# Mutating a minibinder against a YpoC-like protein

The binder covered a mostly helical surface of a YpoC-like domain-containing protein from Neobacillus. There, the target's C-terminal helix presented a hydrophobic patch flanked by lysines, with the N-terminus alongside. All structures, and all verdicts on whether binding rose, fell or held, were computed rather than measured.

Target sequence: MNNSSKQVSKILENWTKIKTQIEVLIQERKQKETTDFMQRGIELFTDLLYFTNDIEENERNTTSISQLKIKPVNLEERLSFIKSRPNLYHSFRQLSELMGEQEKLYAKKLVLKKSSK

Starting minibinder, 77 residues: NPEENLSPENRRLYRILRPLKRIEDDLYAPVIFILKIVENGPEEAEETKRLIKIMLKILKPVEKVEEKMEKVEEMIQ

Folding the sequences together gives this model.
Amino acid sequence: MNNSSKQVSKILENWTKIKTQIEVLIQERKQKETTDFMQRGIELFTDLLYFTNDIEENERNTTSISQLKIKPVNLEERLSFIKSRPNLYHSFRQLSELMGEQEKLYAKKLVLKKSSK
Amino acid sequence: NPEENLSPENRRLYRILRPLKRIEDDLYAPVIFILKIVENGPEEAEETKRLIKIMLKILKPVEKVEEKMEKVEEMIQ
């Protein structure tokens, strides 16, 4: 397992834990308490997004999301809404969808990359 | 919820899109599973090369489903 693959696996493991914590809070009708977990989830998605596009941490400040090639459809609008309203159930659903969509894009990229060697 | 307050045309388009998304998820599941095996194995092994070829075969129908999904998504207003 290479270094990038270990980082992506860690991101996805952490997302599973965050998702479970948010689901518990929603079941307990504590949606107002999901904001901090949602912020952590947004950070995890952003990490996966930039890793998929081969952007180093020191380049993230100079790389706009609009410049990224490997991303979910309508990402900018979806992510902006999530950030503006992080404790809505709809925002949690959208973040969960973005994570799954980006995981598929990463998996496809990695398969194609390995197939060219 | 993303279907809330949708026009009749957009509702019909989402009803086409949902089963396509489900098919895509079902096809990707074995790809992701096999990829975890490949990540833990030696990159030059013949078994690793065979597993990569299997994942490529699964990705072909995935790409066709994704093309249909993109066409439907372009119609949604």

Each design was made from the best one so far, called the template, and compared with it. Residues belong to the binder unless marked as the target's.

1. The binder was altered by E24D/E39A/T48A. In its first helix, Glu24 had formed a salt bridge with target Lys104 and Glu39 a hydrogen bond with target Ser5, while Thr48, in the second helix, had no stable contact. The predicted grip was greatly loosened. The binder could not be placed reliably. The shorter aspartate may have reached the lysine poorly, but the mutations were not tested separately.

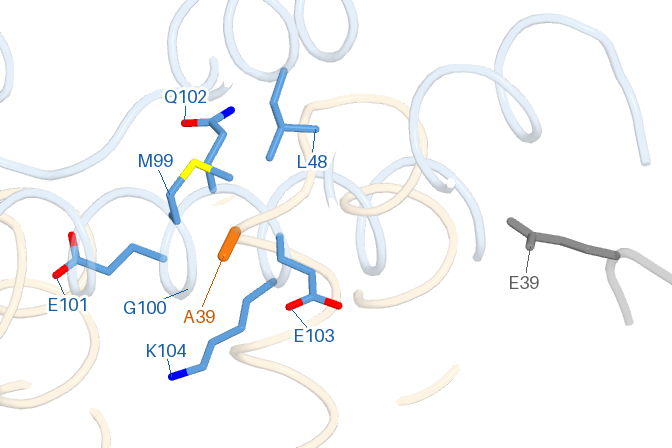
E39A, with the old side chain gray, the new one orange, and target residues including Glu103 and Lys104 blue. The close-ups each come from a single predicted structure, whose polar contacts are dashed; a bond that most other predictions lack is treated as absent in the text.

2. Y28F/E63M changed Tyr28, which lay against target Lys104, and Glu63, which grazed target Lys108. Computed binding came out about equal to the template's, and the pair was not kept. Phe28 touched target Lys104 and Ala107, and Met63 rested on target Lys108. Either aromatic ring could apparently cover a lysine's hydrocarbon stem.

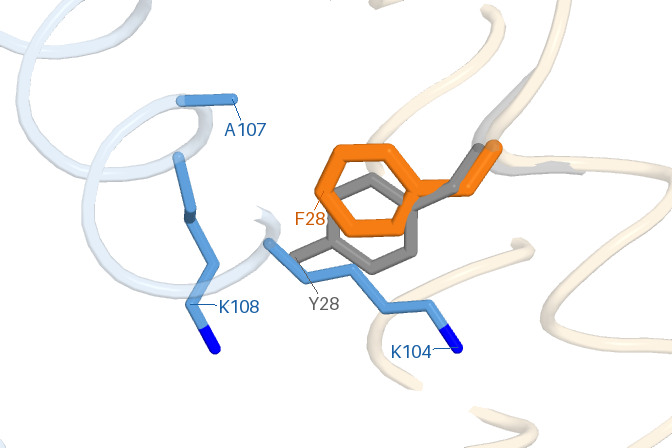
Y28F with target Lys104, Ala107 and Lys108.

3. M55A trimmed a second-helix methionine that sat against target Val111. Modeling suggested that the binder gained affinity, and this design became the template. Ala55 still touched the valine, Leu59 reached target Lys108, and Glu39 hydrogen-bonded to target Ser9, although Glu43 lost its salt bridge with target Lys114. The smaller side chain may have let the helices settle together more comfortably.

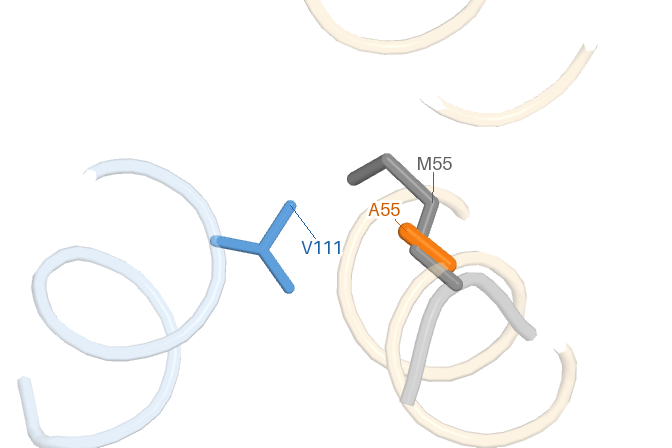
M55A with target Val111.

4. E39I replaced the glutamate that hydrogen-bonded to target Ser9. Carrying it, the design was probably a far weaker binder than the template. No dependable binding arrangement emerged. Isoleucine, hydrophobic and branched near the backbone, may have fitted badly at this polar edge.

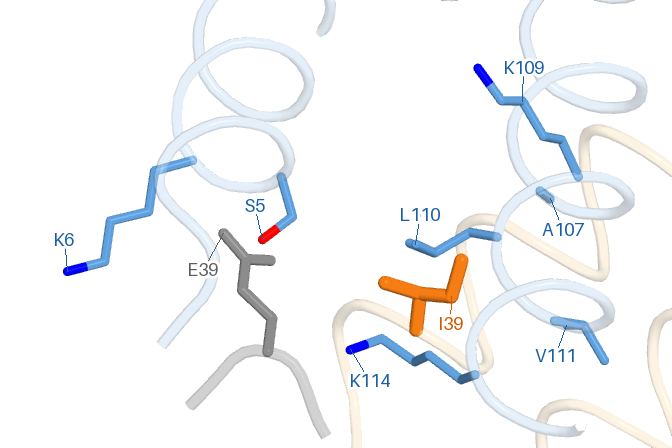
E39I with target residues including Ser5, Lys6 and Lys114.

5. The binder was altered by I32Q/I52D, where Ile32 had leaned on target Glu103 and Ile52 on target Lys114 and Ser115. Its modeled grip slackened sharply. The position of the binder became uncertain, plausibly because each helix had traded a hydrophobic contact for a polar group that is costly to shield from water.

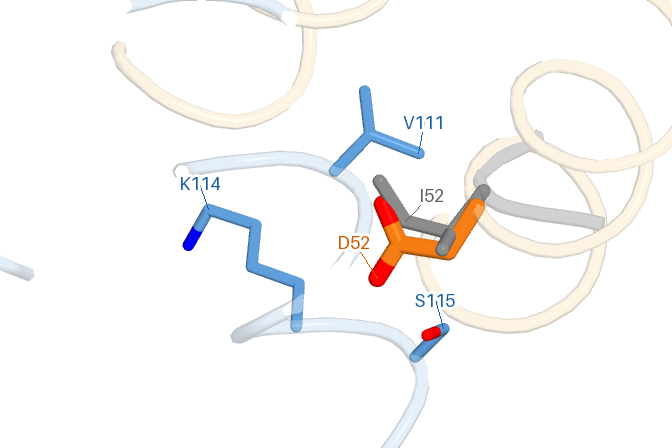
I52D with target Val111, Lys114 and Ser115.

6. Y28Q/I32N/V38M changed first-helix residues that touched target Lys104, Glu103 and Lys114, respectively. Predicted binding came out much weaker than the template's. The complex was too uncertain to show new contacts. Losing both the ring and the isoleucine probably removed useful nonpolar surface, though the longer methionine may also have interfered.

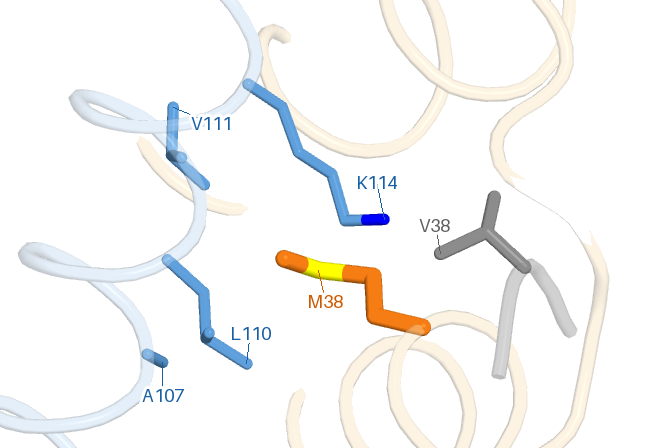
V38M with target Ala107, Leu110, Val111 and Lys114.

7. Y28E put an acid in place of the ring lying on target Lys104. Modeling suggested that the binder lost much of its affinity. No convincing complex formed, even though glutamate can pair with lysine. Together with the tolerance of phenylalanine, this implied that aromatic packing mattered more here than opposite charge.

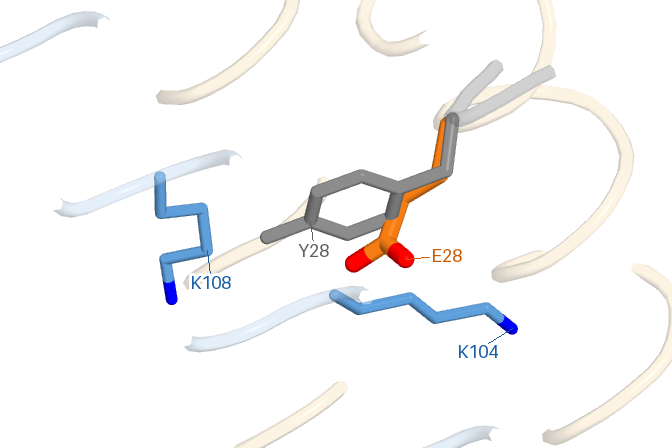
Y28E with target Lys104 and Lys108.

8. E46P/T48A changed residues early in the second helix, neither in lasting contact with the target. Carrying both, the design was probably a stronger binder, and it became the template. The new residues also stayed off the interface, but Glu39 switched its hydrogen bond from target Ser9 to Ser5, touched target Leu110 and formed a salt bridge with target Lys114. Proline often suits the start of a helix and alanine favors helices, so the benefit may have been indirect.

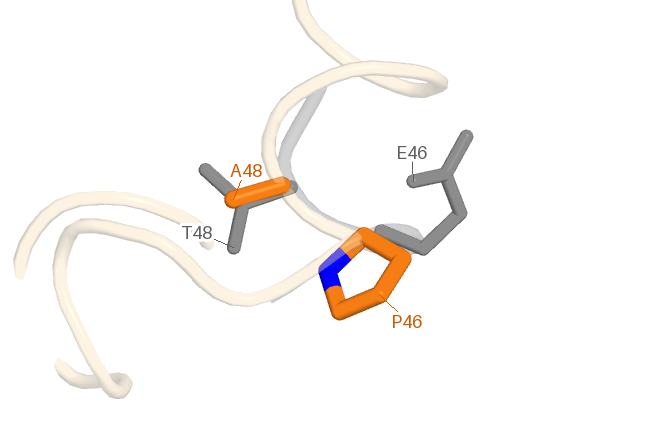
E46P/T48A, with no target residue near enough to draw.

9. The binder was altered by L35R/L59I. Leu35 had covered target Ala107, Leu110, Val111 and Lys114, and Leu59 had met target Lys108 and Val111. The predicted grip was loosened. Ile59 kept the same partners, whereas Arg35 paired with target Glu103 and reached target Tyr106 but left target Val111 and Lys114. The new salt bridge perhaps failed to repay poorer coverage of the hydrophobic patch.

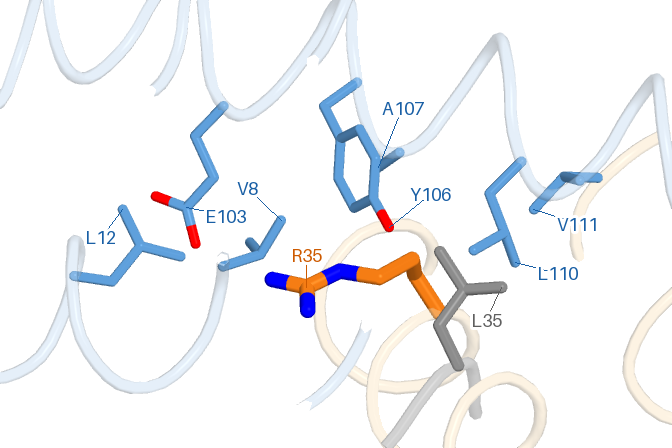
L35R with target residues including Glu103, Tyr106, Ala107 and Leu110.

10. E39A/E63D/E67K changed Glu39, which engaged target Ser5, Leu110 and Lys114; Glu63, which skimmed target Lys108; and Glu67, which had no regular partner. Computed binding came out about equal, and the template stayed. Ala39 touched target Met1 and made a backbone hydrogen bond with it, Asp63 formed a salt bridge with target Lys108, and Lys67 remained free. These gains may have offset the lost Glu39 contacts.

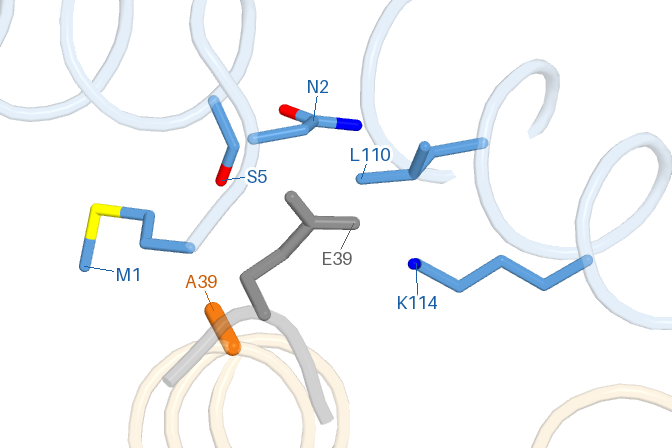
E39A with target residues including Met1, Ser5 and Lys114.

11. E24F/K53E/E73R replaced the glutamate paired with target Lys104 and reversed two second-helix charges outside the interface. Modeling suggested a large loss of affinity. Neither Phe24 nor Glu53 held a contact, while Arg73 touched target Val73. The missing salt bridge was the likeliest cause, consistent with design 1, although neither design isolated position 24.

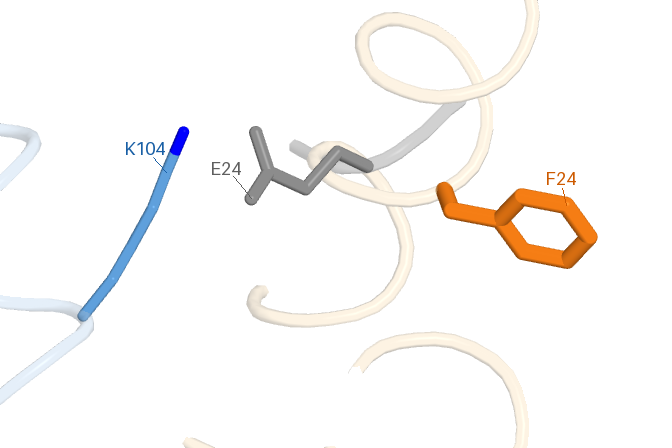
E24F with target Lys104.

12. V31R/E39N changed Val31, which brushed target Val111, and Glu39, which engaged target Ser5, Leu110 and Lys114. Carrying these, the design probably bound far more weakly than the template. Its placement was unresolved. A long, charged arginine beside the hydrophobic patch was a plausible cause, though asparagine could have contributed.

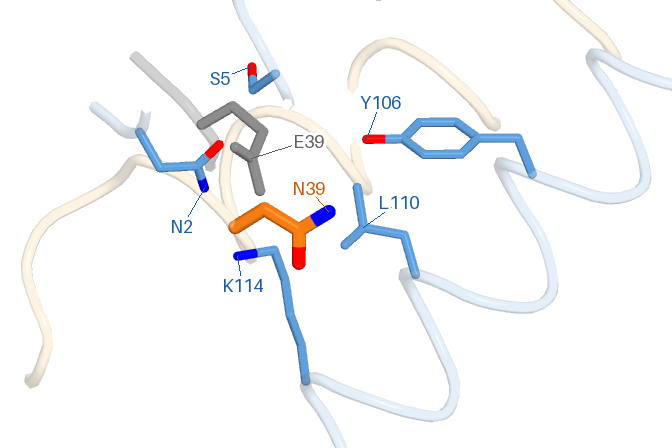
E39N with target residues including Ser5, Leu110 and Lys114.

13. The binder was altered by E39D/L56Y, shortening that same glutamate and enlarging a leucine that lay on target Val111 and Ser115. Its predicted grip remained much as it was, and the template stayed. Asp39 kept the bonds to target Ser5 and Lys114 and added a backbone hydrogen bond to target Met1. Tyr56 retained the leucine's contacts and reached target Leu112. Both sites seemed accommodating, yet the added contacts brought no clear gain.

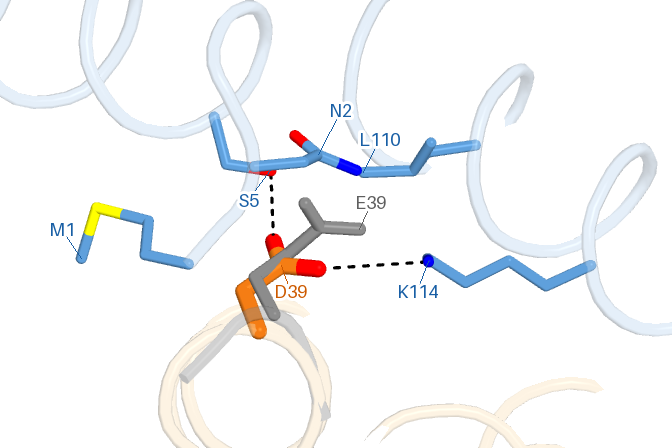
E39D with target residues including Met1, Ser5 and Lys114.

14. V31I/G41L/E63D changed residues with only glancing contacts: Val31 with target Val111, the loop's Gly41 with target Met1, and Glu63 with target Lys108. Computed binding came out stronger, making this the template. Asp63 formed a salt bridge with that lysine, while Ile31 and Leu41 still touched the target only lightly. Leu59 reached target Leu112, and Glu39 exchanged target Ser5, Leu110 and Lys114 for Ser9. The new salt bridge may have helped, but it had also appeared in design 10 without a net gain, so the credit could not be assigned.

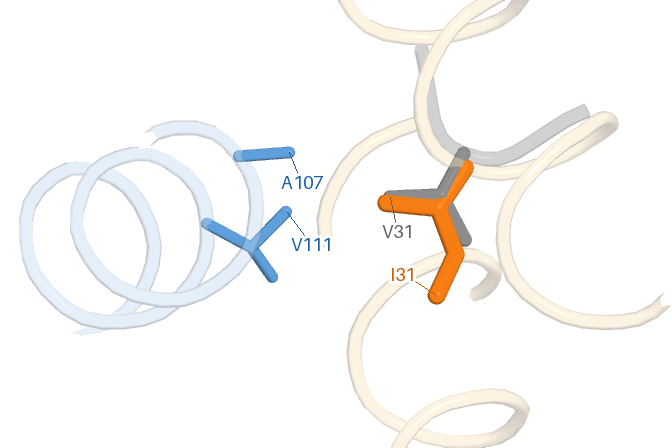
V31I with target Ala107 and Val111.

15. L56A/K68R/E73R shortened the leucine resting on target Val111 and Ser115 and changed two residues outside the interface. Modeling suggested that the binder retained its affinity, and the mutations were not carried forward. Ala56 only skimmed the leucine's partners, and neither arginine engaged the target. Bulk at position 56 therefore seemed dispensable.

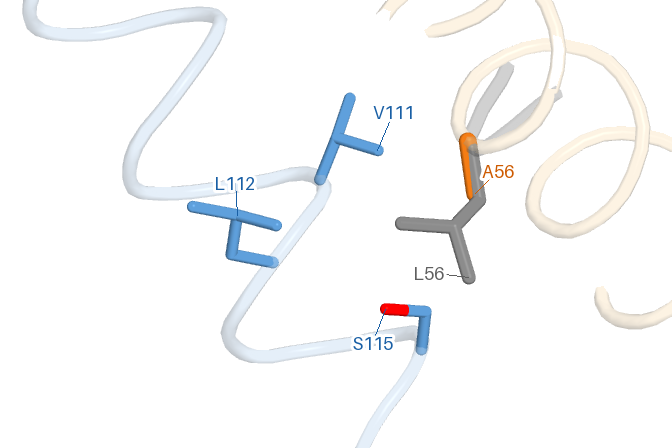
L56A with target Val111, Leu112 and Ser115.

16. E39A/E44G replaced Glu39, now touching target Lys6 and hydrogen-bonded to target Ser9, and Glu44, a loop residue without a stable partner. Carrying these, the design probably bound no differently, and the template stayed. Ala39 rested on target Met1, and Gly44 made no lasting contact. As in design 10, the glutamate's polar contacts appeared replaceable, perhaps because water competes for them at the rim.

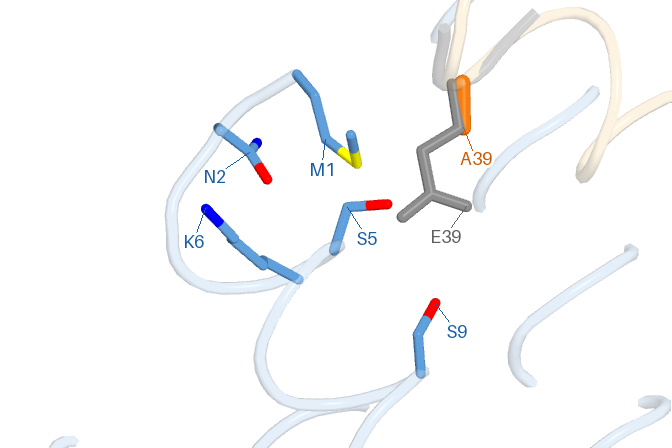
E39A with target residues including Met1, Lys6 and Ser9.

17. The binder was altered by L35M/P42L/L59D. Leu35 had covered target Ala107, Leu110 and Val111, Leu59 had covered target Lys108, Val111 and Leu112, and the loop's Pro42 had no consistent contact. The predicted grip was greatly loosened. No trustworthy complex remained. Burying aspartate against hydrophobic residues was a likely cause, although the other mutations could have added to it.

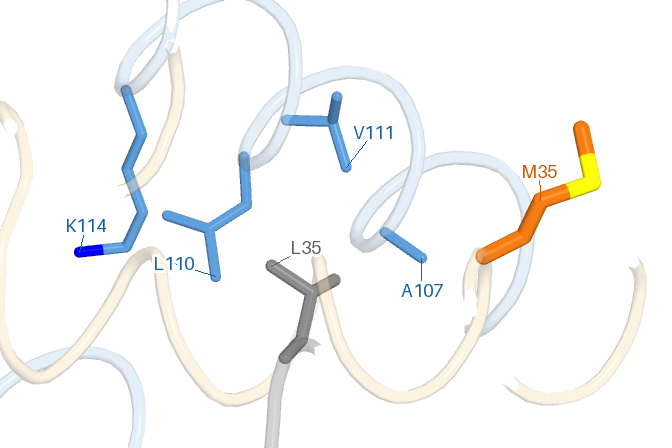
L35M with target Ala107, Leu110, Val111 and Lys114.

The best overall was design 14, which carried V31I/G41L/E46P/T48A/M55A/E63D relative to the start. Its interface was modeled with confidence, and its predicted binding was far better than the starting design's.

Final sequence: NPEENLSPENRRLYRILRPLKRIEDDLYAPIIFILKIVENLPEEAPEAKRLIKIALKILKPVDKVEEKMEKVEEMIQ

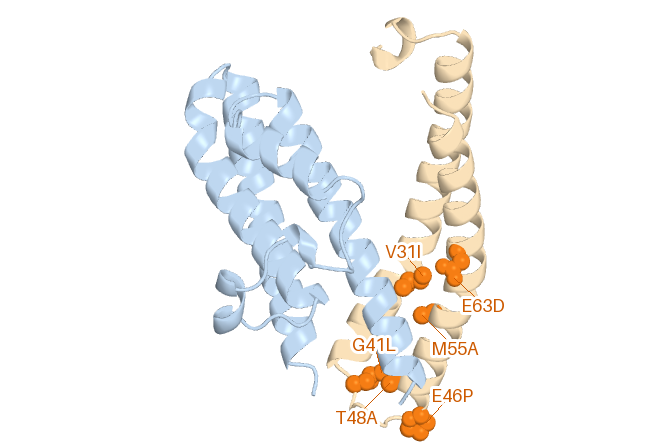
The final complex, with the target pale blue, the binder pale orange and side chains that differ from the start as orange spheres.

The predictions favored a binder that covered the target's Ala107, Leu110, Val111 and Leu112 with nonpolar side chains: leucines at binder positions 35 and 59 and a small alanine at 55, flanked by Ile32, Val38 and Ile52. Target Lys104 was best met by an aromatic ring at 28 together with Glu24 and Asp25, and target Lys108 by acids at 63 and 66. Pro46 and Ala48 were favored as a pair despite lying off the interface. Position 56 accepted small or large residues, and position 39 accepted glutamate, aspartate or alanine. The predictions argued directly against isoleucine at 39 and glutamate at 28. From combined mutations only, they also disfavored replacing Glu24 or placing charged or polar side chains at 31, 32, 35, 52 and 59.